A methionine juts from a short, methionine-rich helical stretch of the target, an SCP2 domain-containing protein from Cytophagales. Around it lies a largely hydrophobic site edged by polar loops, which a 91-residue minibinder covers with two helices.

Target sequence: MTINDYFEKLTTKINPSDLEGISTKINFDLKGKEMHLVVKDGTLTANEGLADEAEVSITAKEEDLLSIINGDTNPMMAMMMGKIKISNPAAMMKYAKLLGLM

Starting binder sequence: NPPEEDRVATPEEVEFPVEFAIFLAIRSARLLVATEDTTEEEMREYIAAFFDFFFGGPQFNLTPEERRRYKRRFTREVIRAFREAKRRKAQ

Here is the predicted structure of the unmutated complex.
Amino acid sequence: MTINDYFEKLTTKINPSDLEGISTKINFDLKGKEMHLVVKDGTLTANEGLADEAEVSITAKEEDLLSIINGDTNPMMAMMMGKIKISNPAAMMKYAKLLGLM
Amino acid sequence: NPPEEDRVATPEEVEFPVEFAIFLAIRSARLLVATEDTTEEEMREYIAAFFDFFFGGPQFNLTPEERRRYKRRFTREVIRAFREAKRRKAQ
């Protein structure tokens, strides 16, 4: 499974009512692949490249990010080892449920 | 004199980051119990290191009292989950 596959599943399964009132962009710098998510007007879209003004930026190798999402990698140790970097942890907490991490 | 009252933290400034850090640390503790033979002393060392890493940024600007209070809460919650995971593994 790629991160593209994961985001596609997320956009398909998310309840539009959970997106109500949310307007944000989240960048993913996957060290060779660049993507961002946009939440606006009750929709979630996955896009190529980095957005200019993202509220949260996540930097990680694709395989490490997927391993954290799947529960196979210790996220606490991954952050301390530098395998994942999150630019705005407070903002990330707001969107953790949306991203399937809660 | 007491600290400035107008510095009361909003949920977004302190509580949400603390909750996110607890969430990450609990997931990590459960994984360590499932895959490693981690002792409680080792877990407490990881907890302390992670708290200091996560809340070491200038945006948190916690007073020493606030830092002690949040670190104590953080430690209590993560150790509680660690012990529960250890009990389940032993059954």

Every structure here, and every rise, fall or tie in binding, is computed rather than measured.

That methionine is target M76, initially contacted by binder S28, Y46 and F50. The binder's first helix also lays F20, F23 and L24 on hydrophobic target residues, while its second brings F50, F53 and F54 against target M79.

## Design 1: F54I

Introducing F54I is predicted to lower binding to the target. In the starting design, F54 on the second helix rests against target M79 and P89. With isoleucine, the binder cannot be placed reliably, so its new contacts are unknown. A shorter, branched side chain may fail to span those residues. F54 stays.

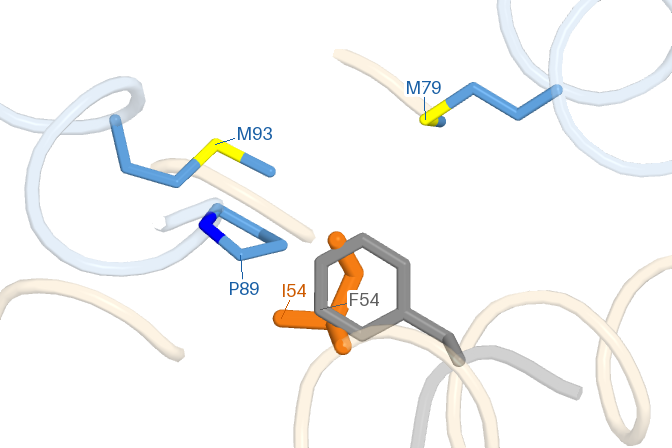
F54I beside target M79, P89 and M93, with the old side chain in gray, the new one in orange and target residues in blue. In every panel, a dashed line is a polar contact in that particular model; the text follows the consensus of the predictions, so the two can differ.

## Design 2: F53L

The modelled interaction between the target and the F53L variant suffers. Binder F53, also on the second helix, covers target M79 and M80, and the leucine variant yields no trustworthy complex. Aromatic rings pair well with methionine sulfur, so hydrophobicity alone may be insufficient here. F53 is retained.

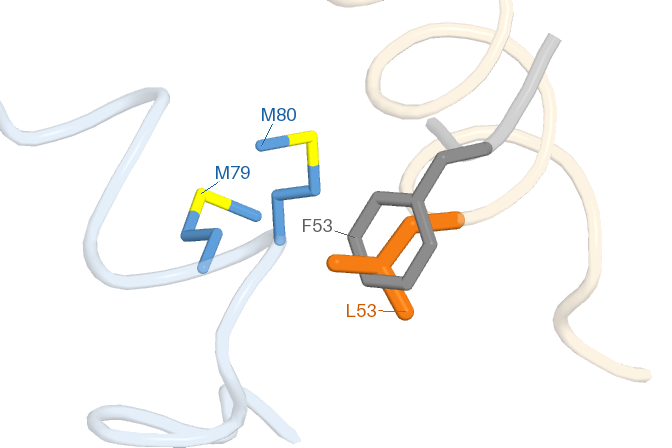
F53L beside target M79 and M80.

## Design 3: P17I and S28D

Predicted engagement of the target by the P17I and S28D variant wanes. On the first helix, P17 touches target A90, while S28 hydrogen-bonds to target N74 and the backbone of M76. The variant's placement is uncertain. Aspartate could be costly to bury where serine fits, but neither substitution is tested alone, and both are dropped.

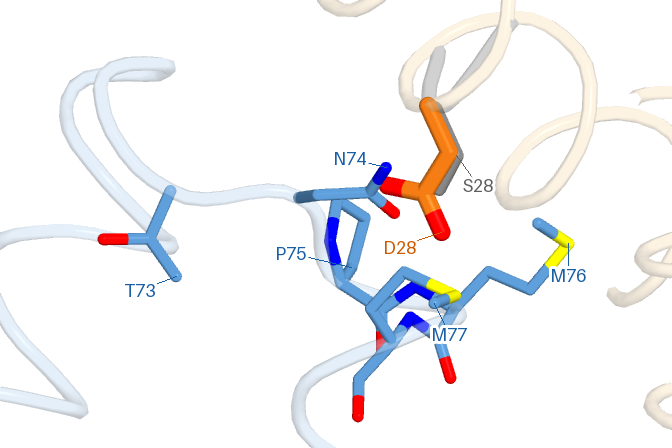
S28D, laid onto the earlier design's pose, among target T73, N74, P75, M76 and M77.

## Design 4: S28K and F53I

Note on S28K with F53I: computed binding goes down. Lysine replaces the small hydrogen-bonding serine near target N74, and isoleucine removes the ring over target M79 and M80. No dependable binding mode emerges, and either change could be responsible. The starting design remains the best design so far.

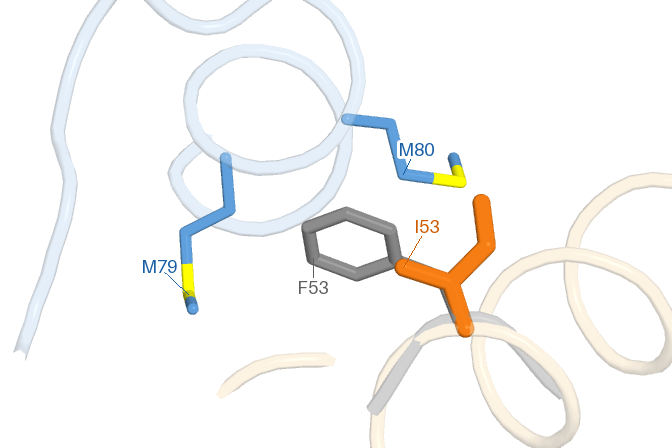
F53I, laid onto the earlier design's pose, beside target M79 and M80.

## Design 5: L32Y

The binder bearing L32Y is expected to stick to the target worse than the best design so far. L32, on the first helix, only grazes target N74, and the tyrosine variant has no convincing placement. Such a faint original contact does not explain the loss. L32 stays.

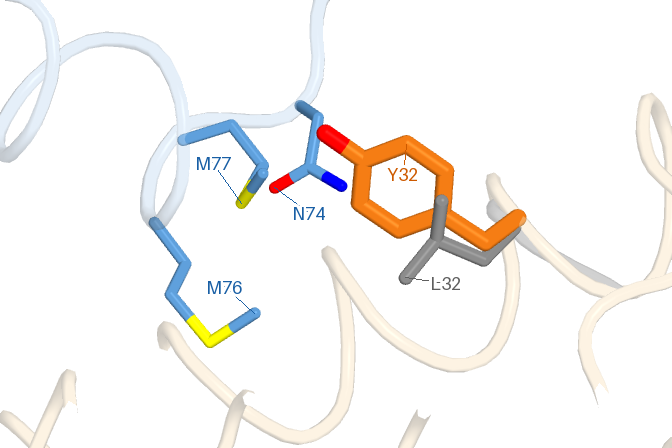
L32Y, laid onto the earlier design's pose, near target N74, M76 and M77.

## Design 6: Y46E

Introducing Y46E is predicted to raise binding to the target greatly. Y46, on the second helix, leans on target M76, whereas glutamate only brushes target M76 and M80. The neighbouring binder residue I47 now settles against that same M76. Removing the bulky ring may let the helix seat better around the methionine. Y46E is carried forward.

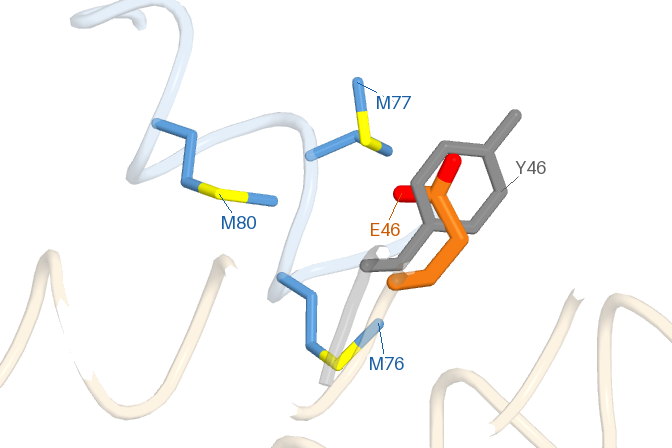
Y46E beside target M76, M77 and M80.

## Design 7: P17A

The computed interaction between the target and the P17A variant benefits. Alanine keeps proline's contact with target A90, while binder E13 now reaches that residue too and binder F16 meets target M93. Proline lacks the backbone NH used in helical hydrogen bonds, so alanine may let this part of the first helix lie more favorably. P17A is kept.

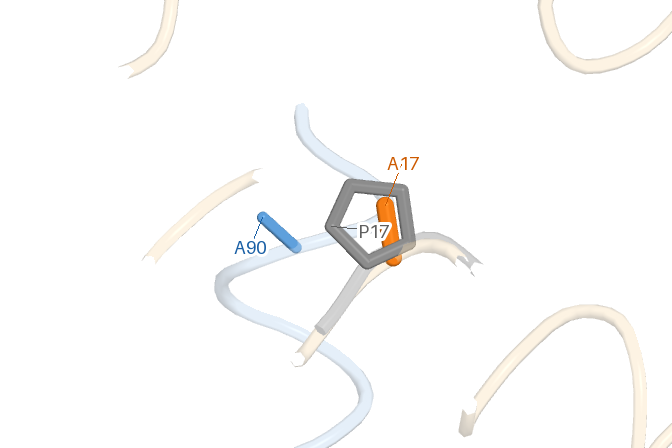
P17A beside target A90.

## Design 8: E46F

Modelled engagement of the target by the E46F variant weakens. Glutamate lightly touches target M76, M77 and M80, and phenylalanine merely skims M76 and M80. The ring adds bulk without firm packing, which, together with the tyrosine result, suggests that aromatics suit this position poorly. E46 stays.

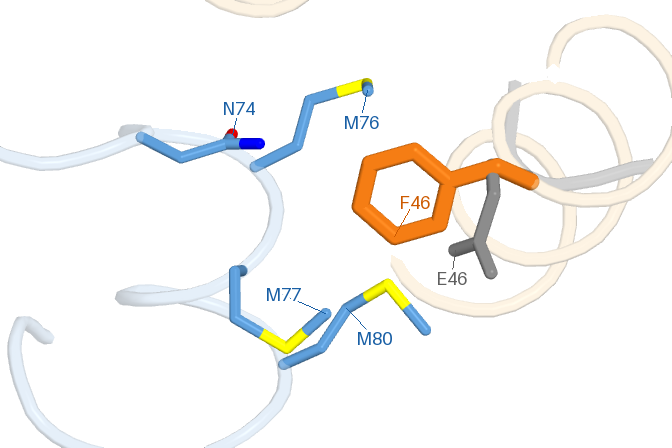
E46F among target N74, M76, M77 and M80.

## Design 9: F16L and A25G

Note on F16L with A25G: predicted binding goes up. Both sit on the first helix. Leucine preserves phenylalanine's contacts with target A90, M93 and K94, while glycine gives up most of alanine's contact with target M76.

Elsewhere, binder E46 gains a hydrogen bond to target N74 and packing against target M77, while binder A17 and I47 ease away from target A90 and M76, respectively. This suggests a small reseating of the binder, though neither substitution can be credited alone. Both are carried forward.

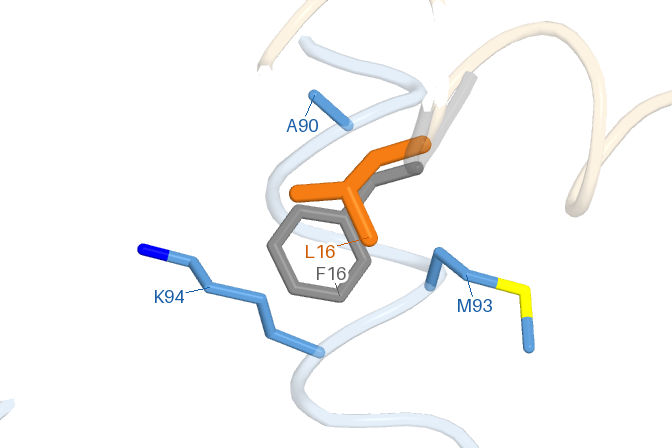
F16L beside target A90, M93 and K94.

## Design 10: L31S and E46I

The binder bearing L31S and E46I is predicted to hold the target less well than the best design so far. L31, on the first helix, lies against target loop residues T73 and N74, whereas serine makes no lasting contact. Isoleucine loses glutamate's hydrogen bond to target N74 and most of its packing against M76 and M77. Binder S28 gains a backbone hydrogen bond with target N74, apparently too little to compensate. The two effects cannot be separated, and neither substitution is kept.

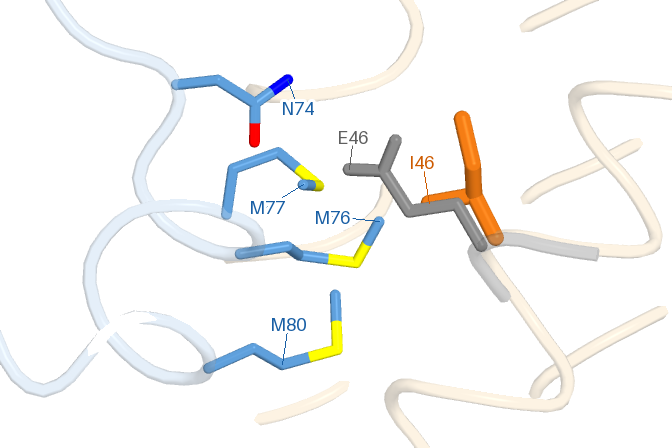
E46I among target N74, M76, M77 and M80.

## Design 11: F54Y

Introducing F54Y is expected to leave binding to the target about the same. Tyrosine sits against target M79 and P89 just as phenylalanine does. Set beside F54I, this suggests that the ring matters and the hydroxyl adds little. F54 remains.

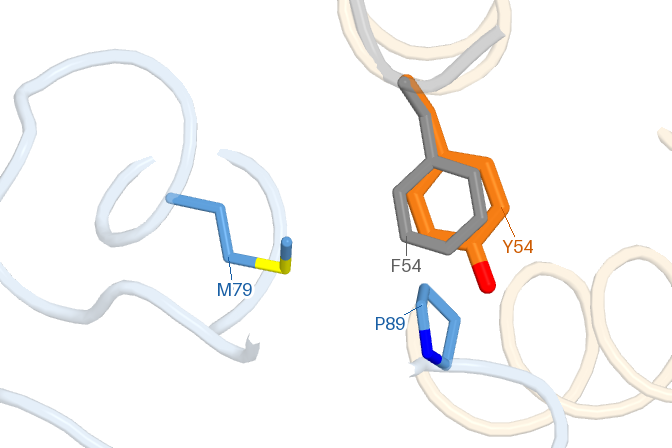
F54Y beside target M79 and P89.

## Design 12: R27V

The predicted interaction between the target and the R27V variant suffers severely. From the first helix, R27 hydrogen-bonds to the backbone of target I68, I69 and L101. Valine offers only a nonpolar contact with target P75. Arginine's reach and its ability to donate hydrogen bonds to carbonyl oxygens probably anchor this helix. R27 stays.

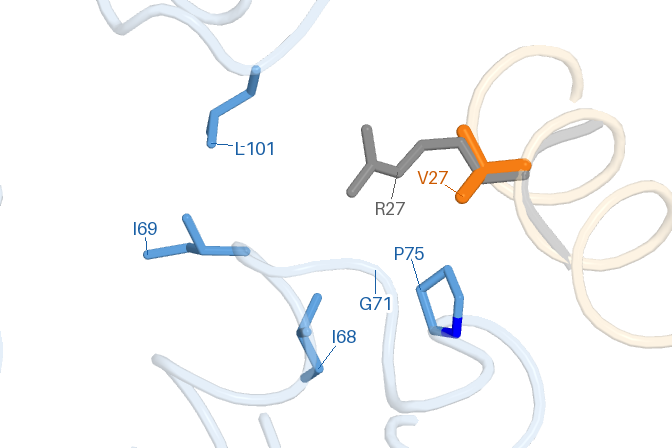
R27V among target I68, I69, G71, P75 and L101.

## Design 13: A17L

Computed engagement of the target by the A17L variant wanes. Leucine presses against target P89 and A90, which alanine only grazes, and binder N1, P3 and R27 gain contacts with target K85, P89 and P75, respectively. However, binder F20, F23 and E46 lose their respective packing against target M92, L101 and M77. The larger side chain may tilt the binder away from more valuable contacts. A17 is retained.

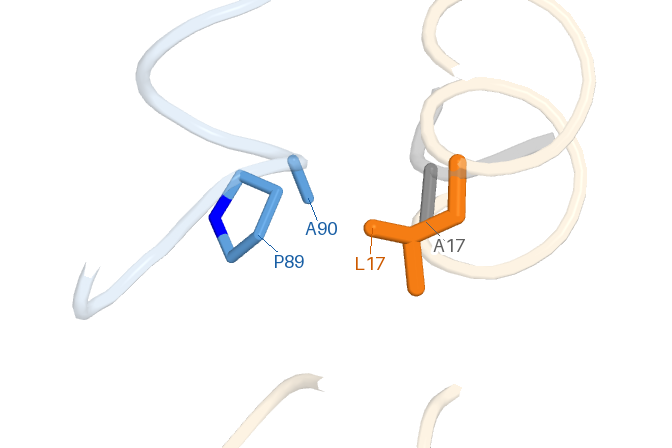
A17L beside target P89 and A90.

## Design 14: E5N

Note on E5N: modelled binding essentially stays put. E5, in the binder's N-terminal loop, brushes target S87, and asparagine holds no consistent contact. This peripheral position seems to contribute little, and E5 stays.

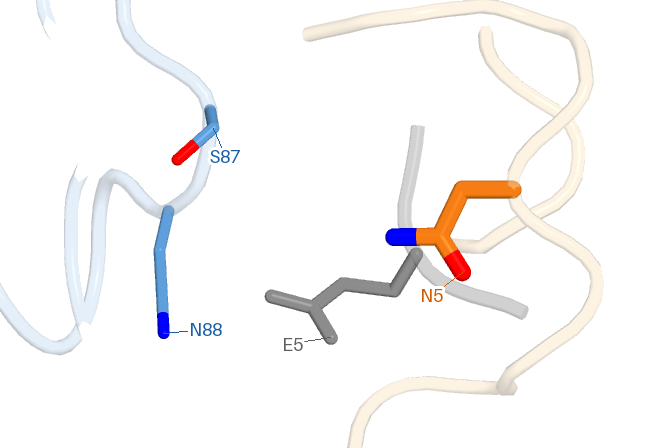
E5N near target S87 and N88.

## Design 15: E46M

The binder bearing E46M is expected to stick to the target about as well as the best design so far. Methionine keeps the packing against target M76 and M77 but loses the hydrogen bond to target N74. Neither that bond nor the charge therefore appears essential. Glutamate and methionine share a flexible, unbranched chain, which tyrosine, phenylalanine and isoleucine lack. E46 remains.

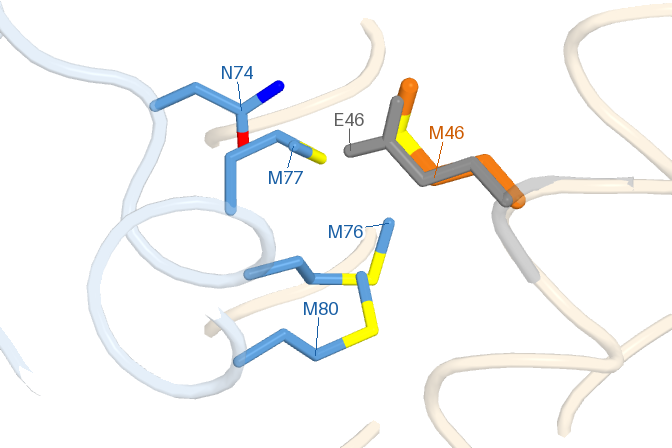
E46M among target N74, M76, M77 and M80.

## Design 16: P3E and A49N

Introducing P3E and A49N is predicted to leave binding to the target roughly intact. In the N-terminal loop, glutamate loosens proline's contact with target S87. On the second helix, asparagine skims target M80, as alanine does. Both positions appear marginal, and neither substitution is adopted.

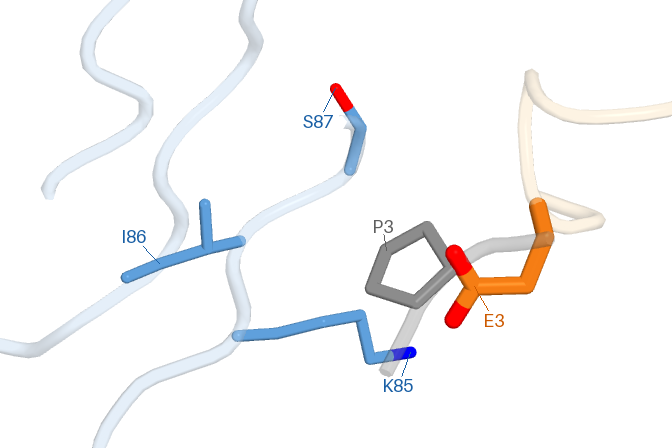
P3E near target K85, I86 and S87.

## The best design overall

Design 9 ranks highest, carrying F16L, P17A, A25G and Y46E. Its predicted binding is far better than that of the starting design, and its interface is modelled with confidence.

Final binder sequence: NPPEEDRVATPEEVELAVEFAIFLGIRSARLLVATEDTTEEEMREEIAAFFDFFFGGPQFNLTPEERRRYKRRFTREVIRAFREAKRRKAQ

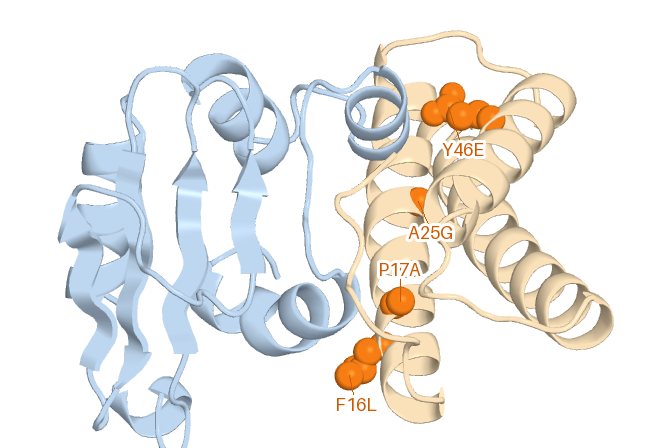
The whole final complex, with the target in pale blue, the binder in pale orange and side chains that differ from the start as orange spheres.

## What this target wants

On the binder's first helix, the predictions favor arginine at 27, reaching the backbone of target I68, I69 and L101. On the second, they favor aromatic rings at 53 and 54 over target M79, M80 and P89, with phenylalanine or tyrosine serving at 54. Binder F20, F23, L24 and F50 supply further hydrophobic packing, though no substitution tests them.

Elsewhere, the predictions favor slimmer side chains: alanine at binder position 17, facing target A90, and flexible glutamate or methionine at 46, beside target M76. Binder L16 and G25 are supported as a pair. Binder S28 and L31, near target N74, look worth keeping, although they are only changed alongside other positions.

The choices to avoid in the binder are valine at 27, branched aliphatic residues at 53 or 54, rings at 46, proline or leucine at 17, and tyrosine at 32. Charged residues at 28 are also suspect. The changes tried at peripheral positions 3, 5 and 49 make little predicted difference.